Client: The target is a bacterial thioredoxin-dependent peroxiredoxin, with this sequence: MDFSLPITSGGEFKLSELTKPLVLFFYPRDNTPGCTVENQDFSRLYPEFIKAGYEVLGISRDKHITHCNFQKKHALTHQLLADPEETVCNLFNVMKDKTMYGKPVRGIERSTFILDKEKNIIKEWRKVTVDNHAEEVLEFIKSLG

My starting design is a 69-residue minibinder: DEREELEEELYQVKIIMAYIIAIIQFLAELLKKYPGSKYAPETKKIYNRMLRLYDEFFELKEGLEAQLN

Here is the predicted structure of the unmutated complex.
Amino acid sequence: MDFSLPITSGGEFKLSELTKPLVLFFYPRDNTPGCTVENQDFSRLYPEFIKAGYEVLGISRDKHITHCNFQKKHALTHQLLADPEETVCNLFNVMKDKTMYGKPVRGIERSTFILDKEKNIIKEWRKVTVDNHAEEVLEFIKSLG
Amino acid sequence: DEREELEEELYQVKIIMAYIIAIIQFLAELLKKYPGSKYAPETKKIYNRMLRLYDEFFELKEGLEAQLN
């Protein structure tokens, strides 16, 4: 699989050009309490992910500039991918439609994927509860050896 | 009319979201102050439910705003 999206470090991120395994975490929106906590947790552990040989990228439907402001506001150490057209969200099947008080609601179901160097999904978490999630992902990676 | 109903609904949703934020902040402070409490596991469950509820109301707010534009 492959995709290309704007990345907070500048330019476009193309998955096929990445030569290391990847932790890709999908979250609903920048600046909401849960998404802020999740990003802060991954940012705090980012050096350990890098030490283990993994890249870590967050992704949401927020615009690129919104991601840049969010990253700066919280001094996040990892990069963010902007998917406002839902192309990658649909590729990973993380969009969920539901009805709330008679109104249709569509959003990202919080999910995390680990891709190997060949871009195969080797692990996924869906319906993620933020509490201790980044730690759980790191523990899984370390268990692989 | 339909626009007035949407505007009133959006106003109510924003008020609900403000209360949810306050609850989240209160629970976060409680968990920070008393991490070893026998009540911390249940407090954490409520906290996590409030985080999820906020995300849902945020998407509802976005949908209502889109209809008004």
């Amino acid at each position: 699989m492959d995709f290309s999206l704007p990345i907070t470090s500048g330019g476009e991120f193309k998955l096929s050009e990445l030569t290391k395994p990847l932790v890709l975490f999908f979250y609903p929106r920048d600046n909401t309490p849960g998404c802020t906590v999740e990003n802060q947790d991954f940012s705090r552990l980012y050096p350990e992910f890098i030490k283990a040989g993994y890249e870590v990228l967050g992704i949401s439907r927020d615009k690129h500039i919104t991601h840049c402001n969010f990253q700066k506001k919280h001094a996040l150490t990892h990069q963010l991918l902007a998917d406002p057209e839902e192309t990658v969200c649909n590729l990973f099947n993380v969009m969920k439609d539901k009805t709330m008080y008679g109104k249709p609601v569509r959003g990202i179901e919080r999910s995390t994927f680990i891709l190997d160097k060949e871009k195969n999904i080797i692990k996924e978490w869906r319906k993620v509860t933020v509490d201790n999630h980044a730690e759980e992902v790191l523990e899984f990676i370390k268990s692989l050896g | 009319d339909e626009r007035e109903e949407l505007e009133e609904e959006l106003y109510q949703v924003k008020i609900i979201m403000a209360y949810i934020i306050a609850i989240i902040q209160f629970l976060a402070e409680l968990l920070k102050k008393y991490p070893g409490s026998k009540y911390a596991p249940e407090t954490k469950k409520i906290y996590n439910r409030m985080l999820r509820l906020y995300d849902e109301f945020f998407e509802l707010k976005e949908g209502l705003e889109a209809q008004l534009n």

Where does it sit?

Consultant: Its second helix lies across target Thr32, Pro33 and Gly34, and its first helix also touches Pro33. Around them the target offers basic Arg29, Arg61, Lys98, Lys103 and Arg110, a greasier patch at Met100, Tyr101 and Val105, and acidic Asp131. Every structure and outcome here is a model's prediction, with no binding measurements behind it.

Mutated residues are always the binder's, and the partners they touch are the target's. Each mutant is compared with the parent sequence, meaning the best design so far.

Client: What about Arg52 to Gln, Glu59 to Leu and Leu60 to Ala, in the second helix?

Consultant: Arg52 grazes target Thr129, Glu59 forms salt bridges with Arg29 and Arg61, and Leu60 rests on Met100, Lys103 and Val105. This mutant is far less likely to bind, by the model, which cannot place it reliably. Losing both a charge partner and hydrophobic bulk may be too much.

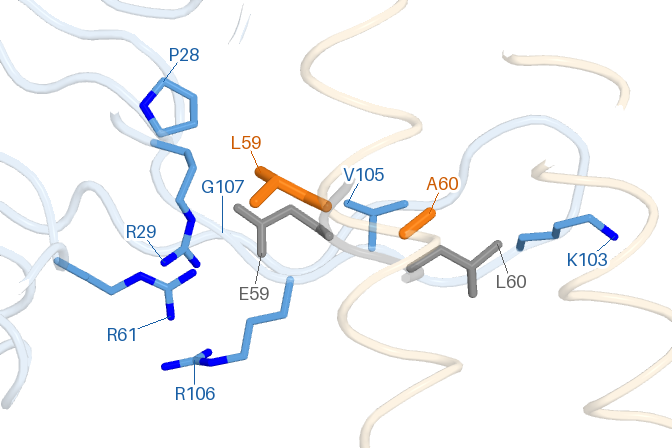
Glu59 to Leu and Leu60 to Ala near target Arg29, Arg61 and Val105, with old side chains gray, new ones orange and target residues blue. These views use one predicted model apiece and draw its polar contacts as dashes; only those that persist from model to model count as bonds in the text.

Client: And Tyr54 to Asn, Asp55 to Leu and Glu59 to Ile?

Consultant: Tyr54 covers target Thr32 and Pro33. Asp55 touches Pro28, hydrogen-bonds to Thr32 and pairs with Arg110, while Glu59 holds Arg29 and Arg61. The mutations are predicted to impair binding severely, and no dependable pose emerges. Hydrocarbon side chains probably cannot stand in for acids facing arginines.

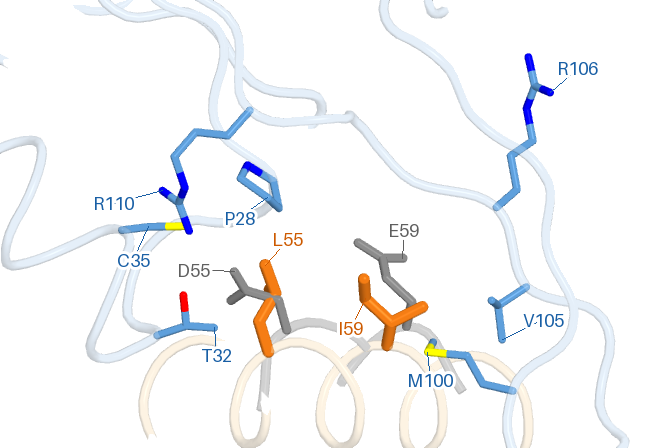
Glu59 to Ile and Asp55 to Leu, with target Thr32, Val105 and Arg110.

Client: Suppose Glu9 goes to Lys, Leu51 to Phe and Asp55 to Ala.

Consultant: Glu9, in the first helix, pairs with target Lys103. Leu51 sits on Pro33 and Gly34, and Asp55 links Thr32 and Arg110. The mutant is predicted to bind much more weakly. Its pose shifts, putting Phe51 against Met1, Leu91 and Ile121, and Ala55 by Met1 and Asp2, with Lys9 unengaged. Losing Asp55 may help dislodge it.

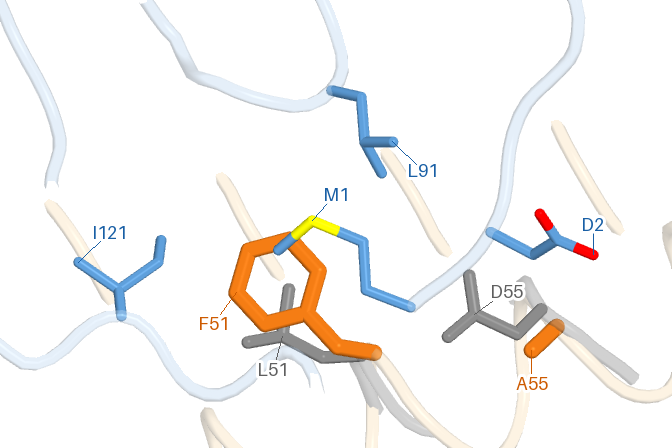
Leu51 to Phe and Asp55 to Ala by target Met1, Asp2, Leu91 and Ile121, with the old binder laid onto the new pose.

Client: How about Ile21 to Met with Phe58 to Tyr?

Consultant: Ile21 reaches from the first helix to target Pro33, and Phe58 lies against Arg29 and Thr32. Predicted binding is about the same, so the parent sequence stays. Both replacements keep those partners, as expected of similar side chains.

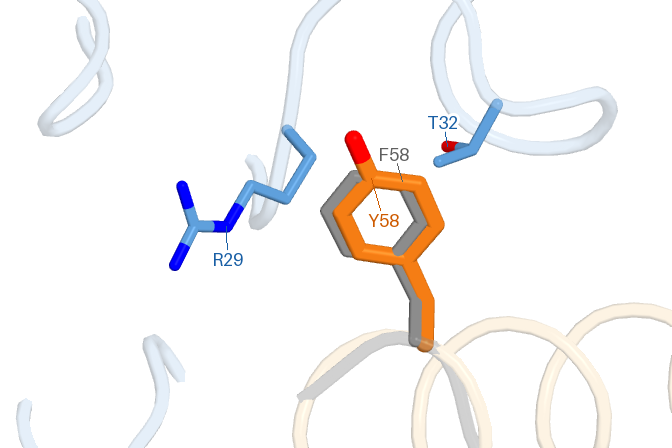
Phe58 to Tyr beside target Arg29 and Thr32.

Client: What do Tyr47 to Trp and Glu59 to Asp do?

Consultant: Tyr47 only brushes target Val37. Glu59 bridges to Arg29 and Arg61 and touches Val105 and Gly107. The pair is predicted to boost binding and enters the parent sequence. Trp47 reaches Val37 and Asp131, while Asp59 touches Val105 without the salt bridges, and Leu60 gains Tyr101. A broader ring or a better-fitting short acid could be responsible.

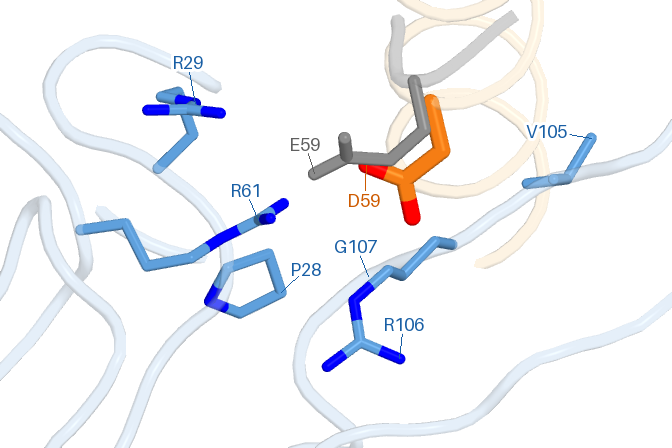
Glu59 to Asp among target Arg29, Arg61 and Val105.

Client: And Phe57 to Arg with Phe58 to Tyr?

Consultant: Phe57 leans on target Met100 and Tyr101, and Phe58 on Arg29 and Thr32. The model sees no real change in binding, and neither is kept. Tyr58 retains its partners, and Arg57 hydrogen-bonds to Tyr101, perhaps making up for the lost ring.

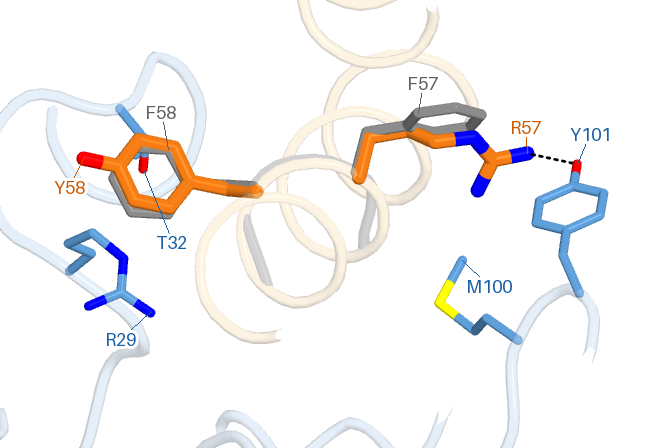
Phe58 to Tyr and Phe57 to Arg, with target Arg29, Thr32, Met100 and Tyr101.

Client: What about Asn48 to Asp and Glu56 to Tyr?

Consultant: Asn48 touches target Thr129 and Asp131. Glu56 pairs with Lys98 and lies along Met100. Together these are predicted to diminish binding sharply. Asp48 gains a hydrogen bond to the Val130 backbone but leaves Asp131, and Tyr56 keeps its neighbours without the salt bridge. Charge is the likely problem, with an acid added near an acid and another removed from a lysine.

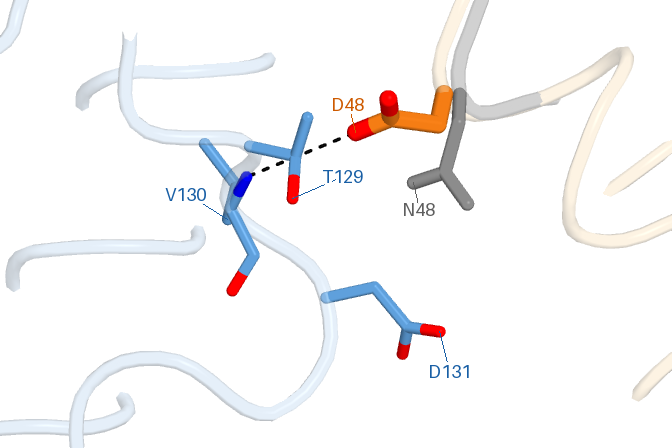
Asn48 to Asp near target Thr129, Val130 and Asp131.

Client: Take Phe57 to His with Gln67 to Met.

Consultant: Phe57 contacts target Met100 and Tyr101. Gln67, near the binder's end, skims Lys103 and Pro104. This mutant is predicted to bind more tightly and becomes the parent sequence. His57 stays on Met100 and hydrogen-bonds to Tyr101, Met67 settles onto Pro104, and Asp59 pairs with Arg61. Histidine's mix of ring and polarity may help, as may the hydrophobic methionine.

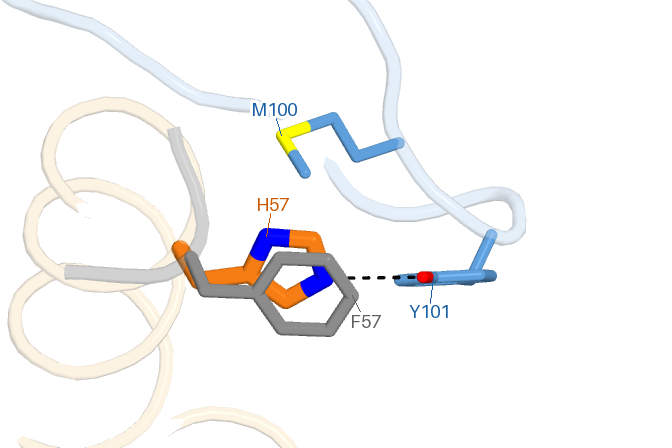
Phe57 to His against target Met100 and Tyr101.

Client: What happens with Leu51 to Asn and Glu56 to Asp?

Consultant: Leu51 covers target Pro33 and Gly34, and Glu56 engages Lys98 and Met100. The mutant is less likely to bind, by the model. Asn51 hydrogen-bonds to the Gly34 backbone but leaves Pro33, whereas Asp56 keeps its salt bridge. That points tentatively to lost hydrophobic cover on the proline.

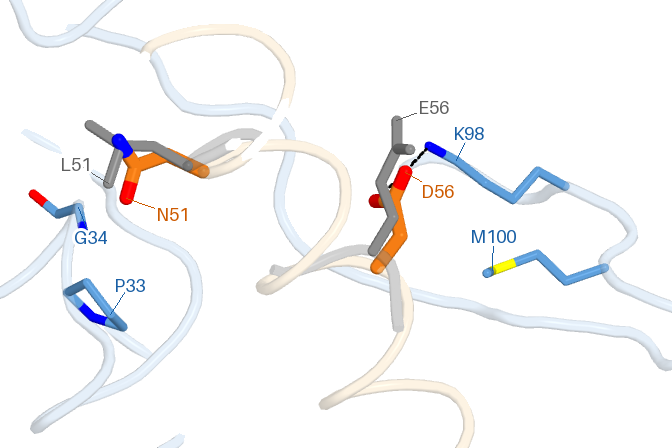
Glu56 to Asp and Leu51 to Asn, with target Pro33, Gly34, Lys98 and Met100.

Client: And Leu6 to Met with Asp59 to Tyr?

Consultant: Leu6, in the first helix, hardly meets target Lys103, and Asp59 pairs with Arg61. Weaker binding is predicted. Met6 has no lasting partner. Tyr59 touches Pro28, Val105 and Gly107 and hydrogen-bonds to the Ile108 backbone, while Leu60 loses Met100. The added contacts apparently do not repay the lost charge and disturbed neighbour.

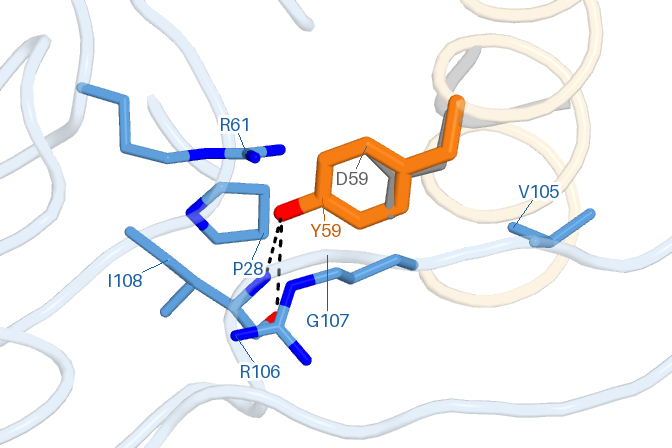
Asp59 to Tyr among target Pro28, Arg61, Val105 and Ile108.

Client: What if Lys44 becomes Glu and Glu62 becomes Arg?

Consultant: Both form salt bridges from the second helix, Lys44 with target Asp131 and Glu62 with Arg29. The reversals are predicted to impair binding. Glu44 now sits by Asp131 and Arg62 by Arg29, so repulsion probably replaces attraction.

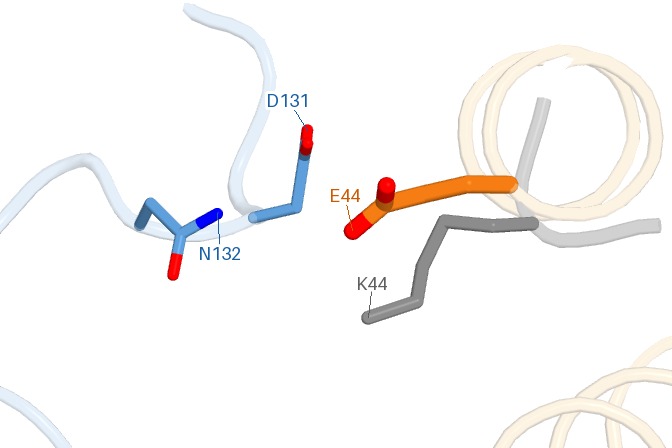
Lys44 to Glu beside target Asp131 and Asn132.

Client: How about Glu9 to Gln, Lys44 to Arg and Phe58 to Ala?

Consultant: Glu9 pairs with target Lys103 and Lys44 with Asp131, while Phe58 touches Arg29 and Thr32. By the model, this mutant is more likely to bind, and all three mutations join the parent sequence. Gln9 merely grazes Lys103, and Ala58 keeps only Arg29. Arg44 retains the salt bridge, Trp47 and Asn48 close onto Asp131, and Asn48 hydrogen-bonds to it. That cluster may explain the gain, though no single mutation can be credited.

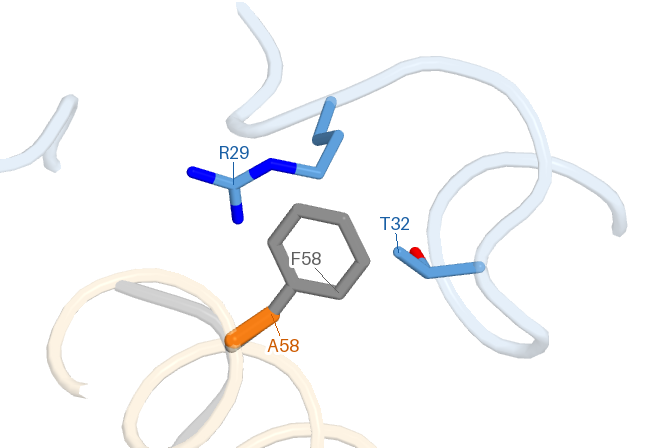
Phe58 to Ala near target Arg29 and Thr32.

Client: And Ile24 to Ala, Arg52 to Ile and Asp55 to Asn?

Consultant: Ile24, in the first helix, touches target Pro33. Arg52 now hydrogen-bonds to Thr129, and Asp55 holds Pro28, Thr32 and Arg110. Much weaker binding is predicted. Ala24 and Ile52 lose their partners, and Asn55 keeps Pro28 and Thr32 but not the Arg110 salt bridge. Charge at 55 may therefore matter beyond shape, although the other losses could contribute.

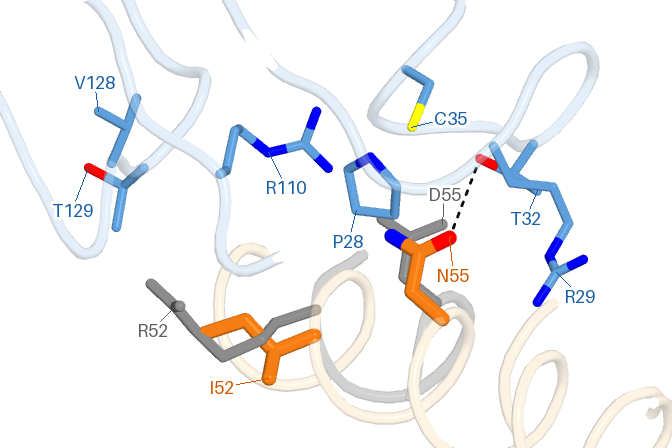
Asp55 to Asn and Arg52 to Ile, with target Thr32, Arg110 and Thr129.

Client: What about Trp47 to Tyr with Asn48 to Leu?

Consultant: Both touch target Asp131, with Asn48 hydrogen-bonding to it and also meeting Thr129. Predicted binding holds about level, and the parent sequence stands. Tyr47 just brushes Val37, while Leu48 keeps both neighbours without the hydrogen bond. Neither that bond nor tryptophan looks essential, which hints that Asp59 contributed to the earlier gain.

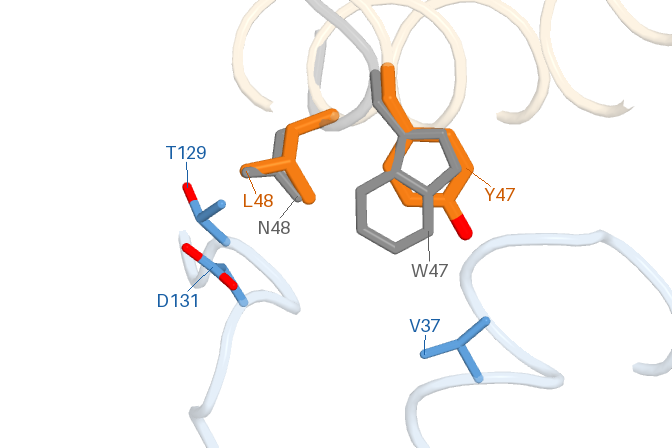
Asn48 to Leu and Trp47 to Tyr, with target Val37, Thr129 and Asp131.

Client: Suppose Ile21 goes to Ala and Asp59 to Glu.

Consultant: Ile21 rests on target Pro33, and Asp59 now pairs with Arg29. These are predicted to diminish binding. Ala21 falls short of the proline, and Glu59 lies on Val105 and Gly107 without the salt bridge. Either lost cover or an overlong acid could account for it.

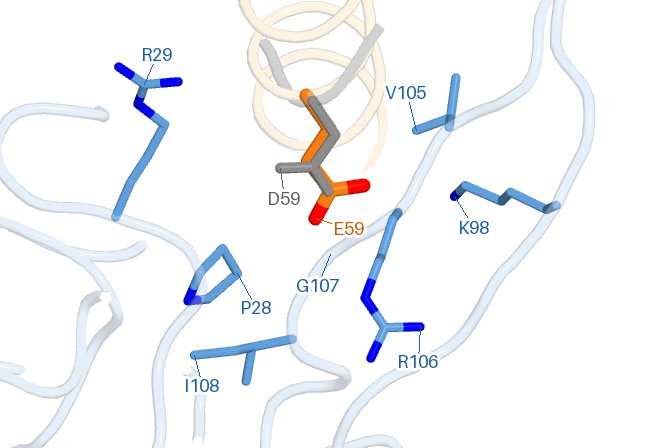
Asp59 to Glu near target Arg29, Val105 and Gly107.

Client: And Gln9 to His, Arg44 to Asp and Glu62 to Gly?

Consultant: Gln9 skims target Lys103, Arg44 pairs with Asp131, and Glu62 bridges to Arg29 and Arg61. The mutant is predicted to bind more weakly. His9 touches Lys103, but Gly62 has no partner and Asp44 faces the like-charged Asp131, which Trp47 and Asn48 abandon. Repulsion is again plausible, and glycine may also loosen the helix.

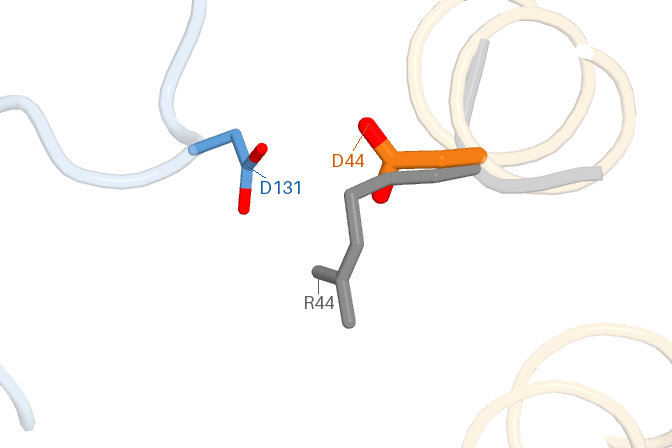
Arg44 to Asp next to target Asp131.

Client: What do His57 to Ile and Asp59 to Glu do?

Consultant: His57 touches target Met100 and hydrogen-bonds to Tyr101, while Asp59 pairs with Arg29. The model rates this mutant far less likely to bind. Ile57 loses contact, and Glu59 turns to Lys98, whose salt bridge with Glu56 disappears. Isoleucine has neither a ring nor a polar group to offer Tyr101, and the longer acid may compete with Glu56.

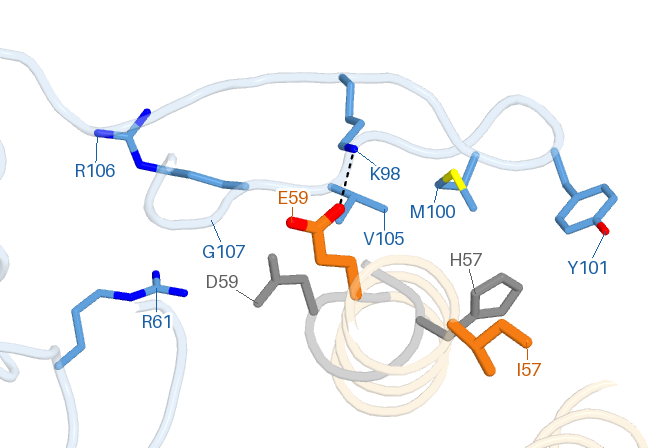
Asp59 to Glu and His57 to Ile, with target Lys98, Met100 and Tyr101.

Client: How about Asn48 to Ser with Tyr54 to Gln?

Consultant: Asn48 engages target Thr129 and Asp131, and Tyr54 covers Thr32 and Pro33. There is little change in predicted binding, so neither is adopted. Both replacements only graze the target, suggesting that these contacts are dispensable. The earlier collapse involving Asn54 may thus owe more to positions 55 and 59.

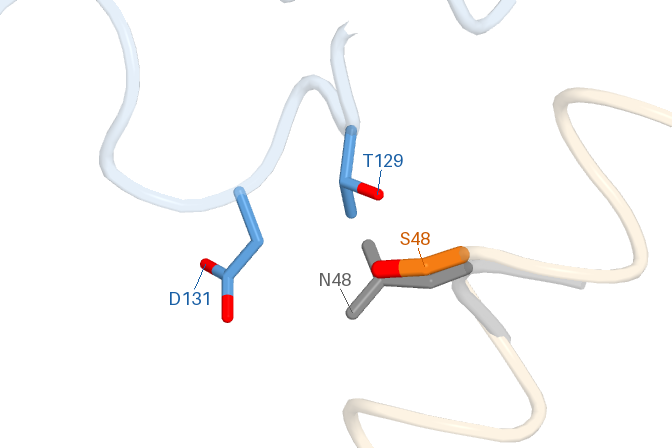
Asn48 to Ser near target Thr129 and Asp131.

Client: And His57 to Arg with Glu62 to Ala?

Consultant: His57 holds target Met100 and Tyr101, and Glu62 pairs with Arg29 and Arg61. The mutant is predicted to bind about as well, leaving the parent sequence unchanged. Arg57 keeps Met100, Ala62 scarcely reaches Arg29, and Leu6 and Met67 pick up Lys103. The salt bridges at 62 seem expendable, making position 44 the likelier cause of the losses involving both.

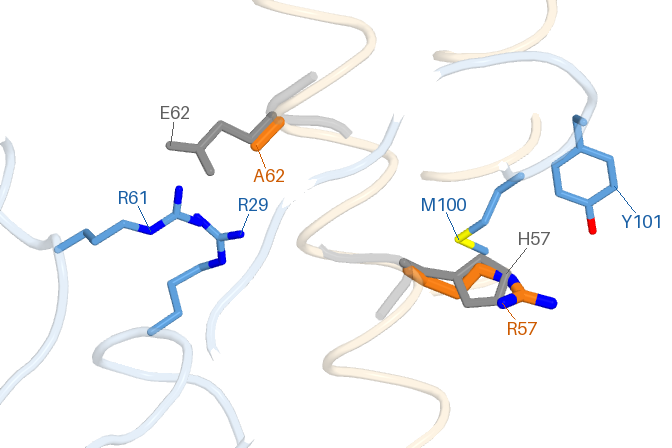
His57 to Arg and Glu62 to Ala, with target Arg29, Arg61, Met100 and Tyr101.

Client: Which design is best overall?

Consultant: The one carrying Glu9 to Gln, Lys44 to Arg, Tyr47 to Trp, Phe57 to His, Phe58 to Ala, Glu59 to Asp and Gln67 to Met. It is predicted to bind far more tightly than the start, with a confidently modelled interface. Its sequence is: DEREELEEQLYQVKIIMAYIIAIIQFLAELLKKYPGSKYAPETRKIWNRMLRLYDEHADLKEGLEAMLN

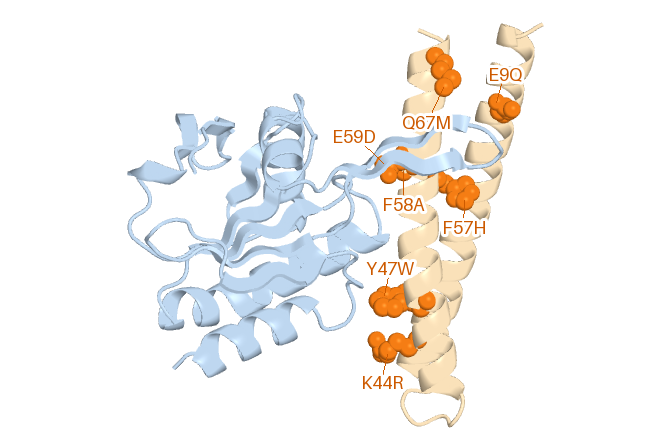
The whole final complex, with the target pale blue, the binder pale orange and side chains that differ from the start as orange spheres.

Client: So what does this target want from a binder?

Consultant: The predictions favor matched charges along the second helix, though mutations always came in groups, so individual roles are inferred. They favor Asp55 for target Thr32 and Arg110, Glu56 for Lys98, the short Asp59 near Arg29 and Arg61, and Arg or Lys at 44 for Asp131. Arg52 by Thr129 also looks worth keeping.

They also favor hydrophobic cover, with Ile21, Ile24 and Leu51 on target Pro33, Leu60 on the Met100 to Val105 patch, and perhaps Met67 on Pro104. Position 57 suits His and tolerates Phe or Arg. Positions 47, 48, 54, 58 and 62 allow more variety.

The predictions argue against acids at 44 or 48, removing the acids at 55, 56 or 59, isoleucine at 57, and shrinking the side chains that cover target Pro33 from positions 21, 24 and 51.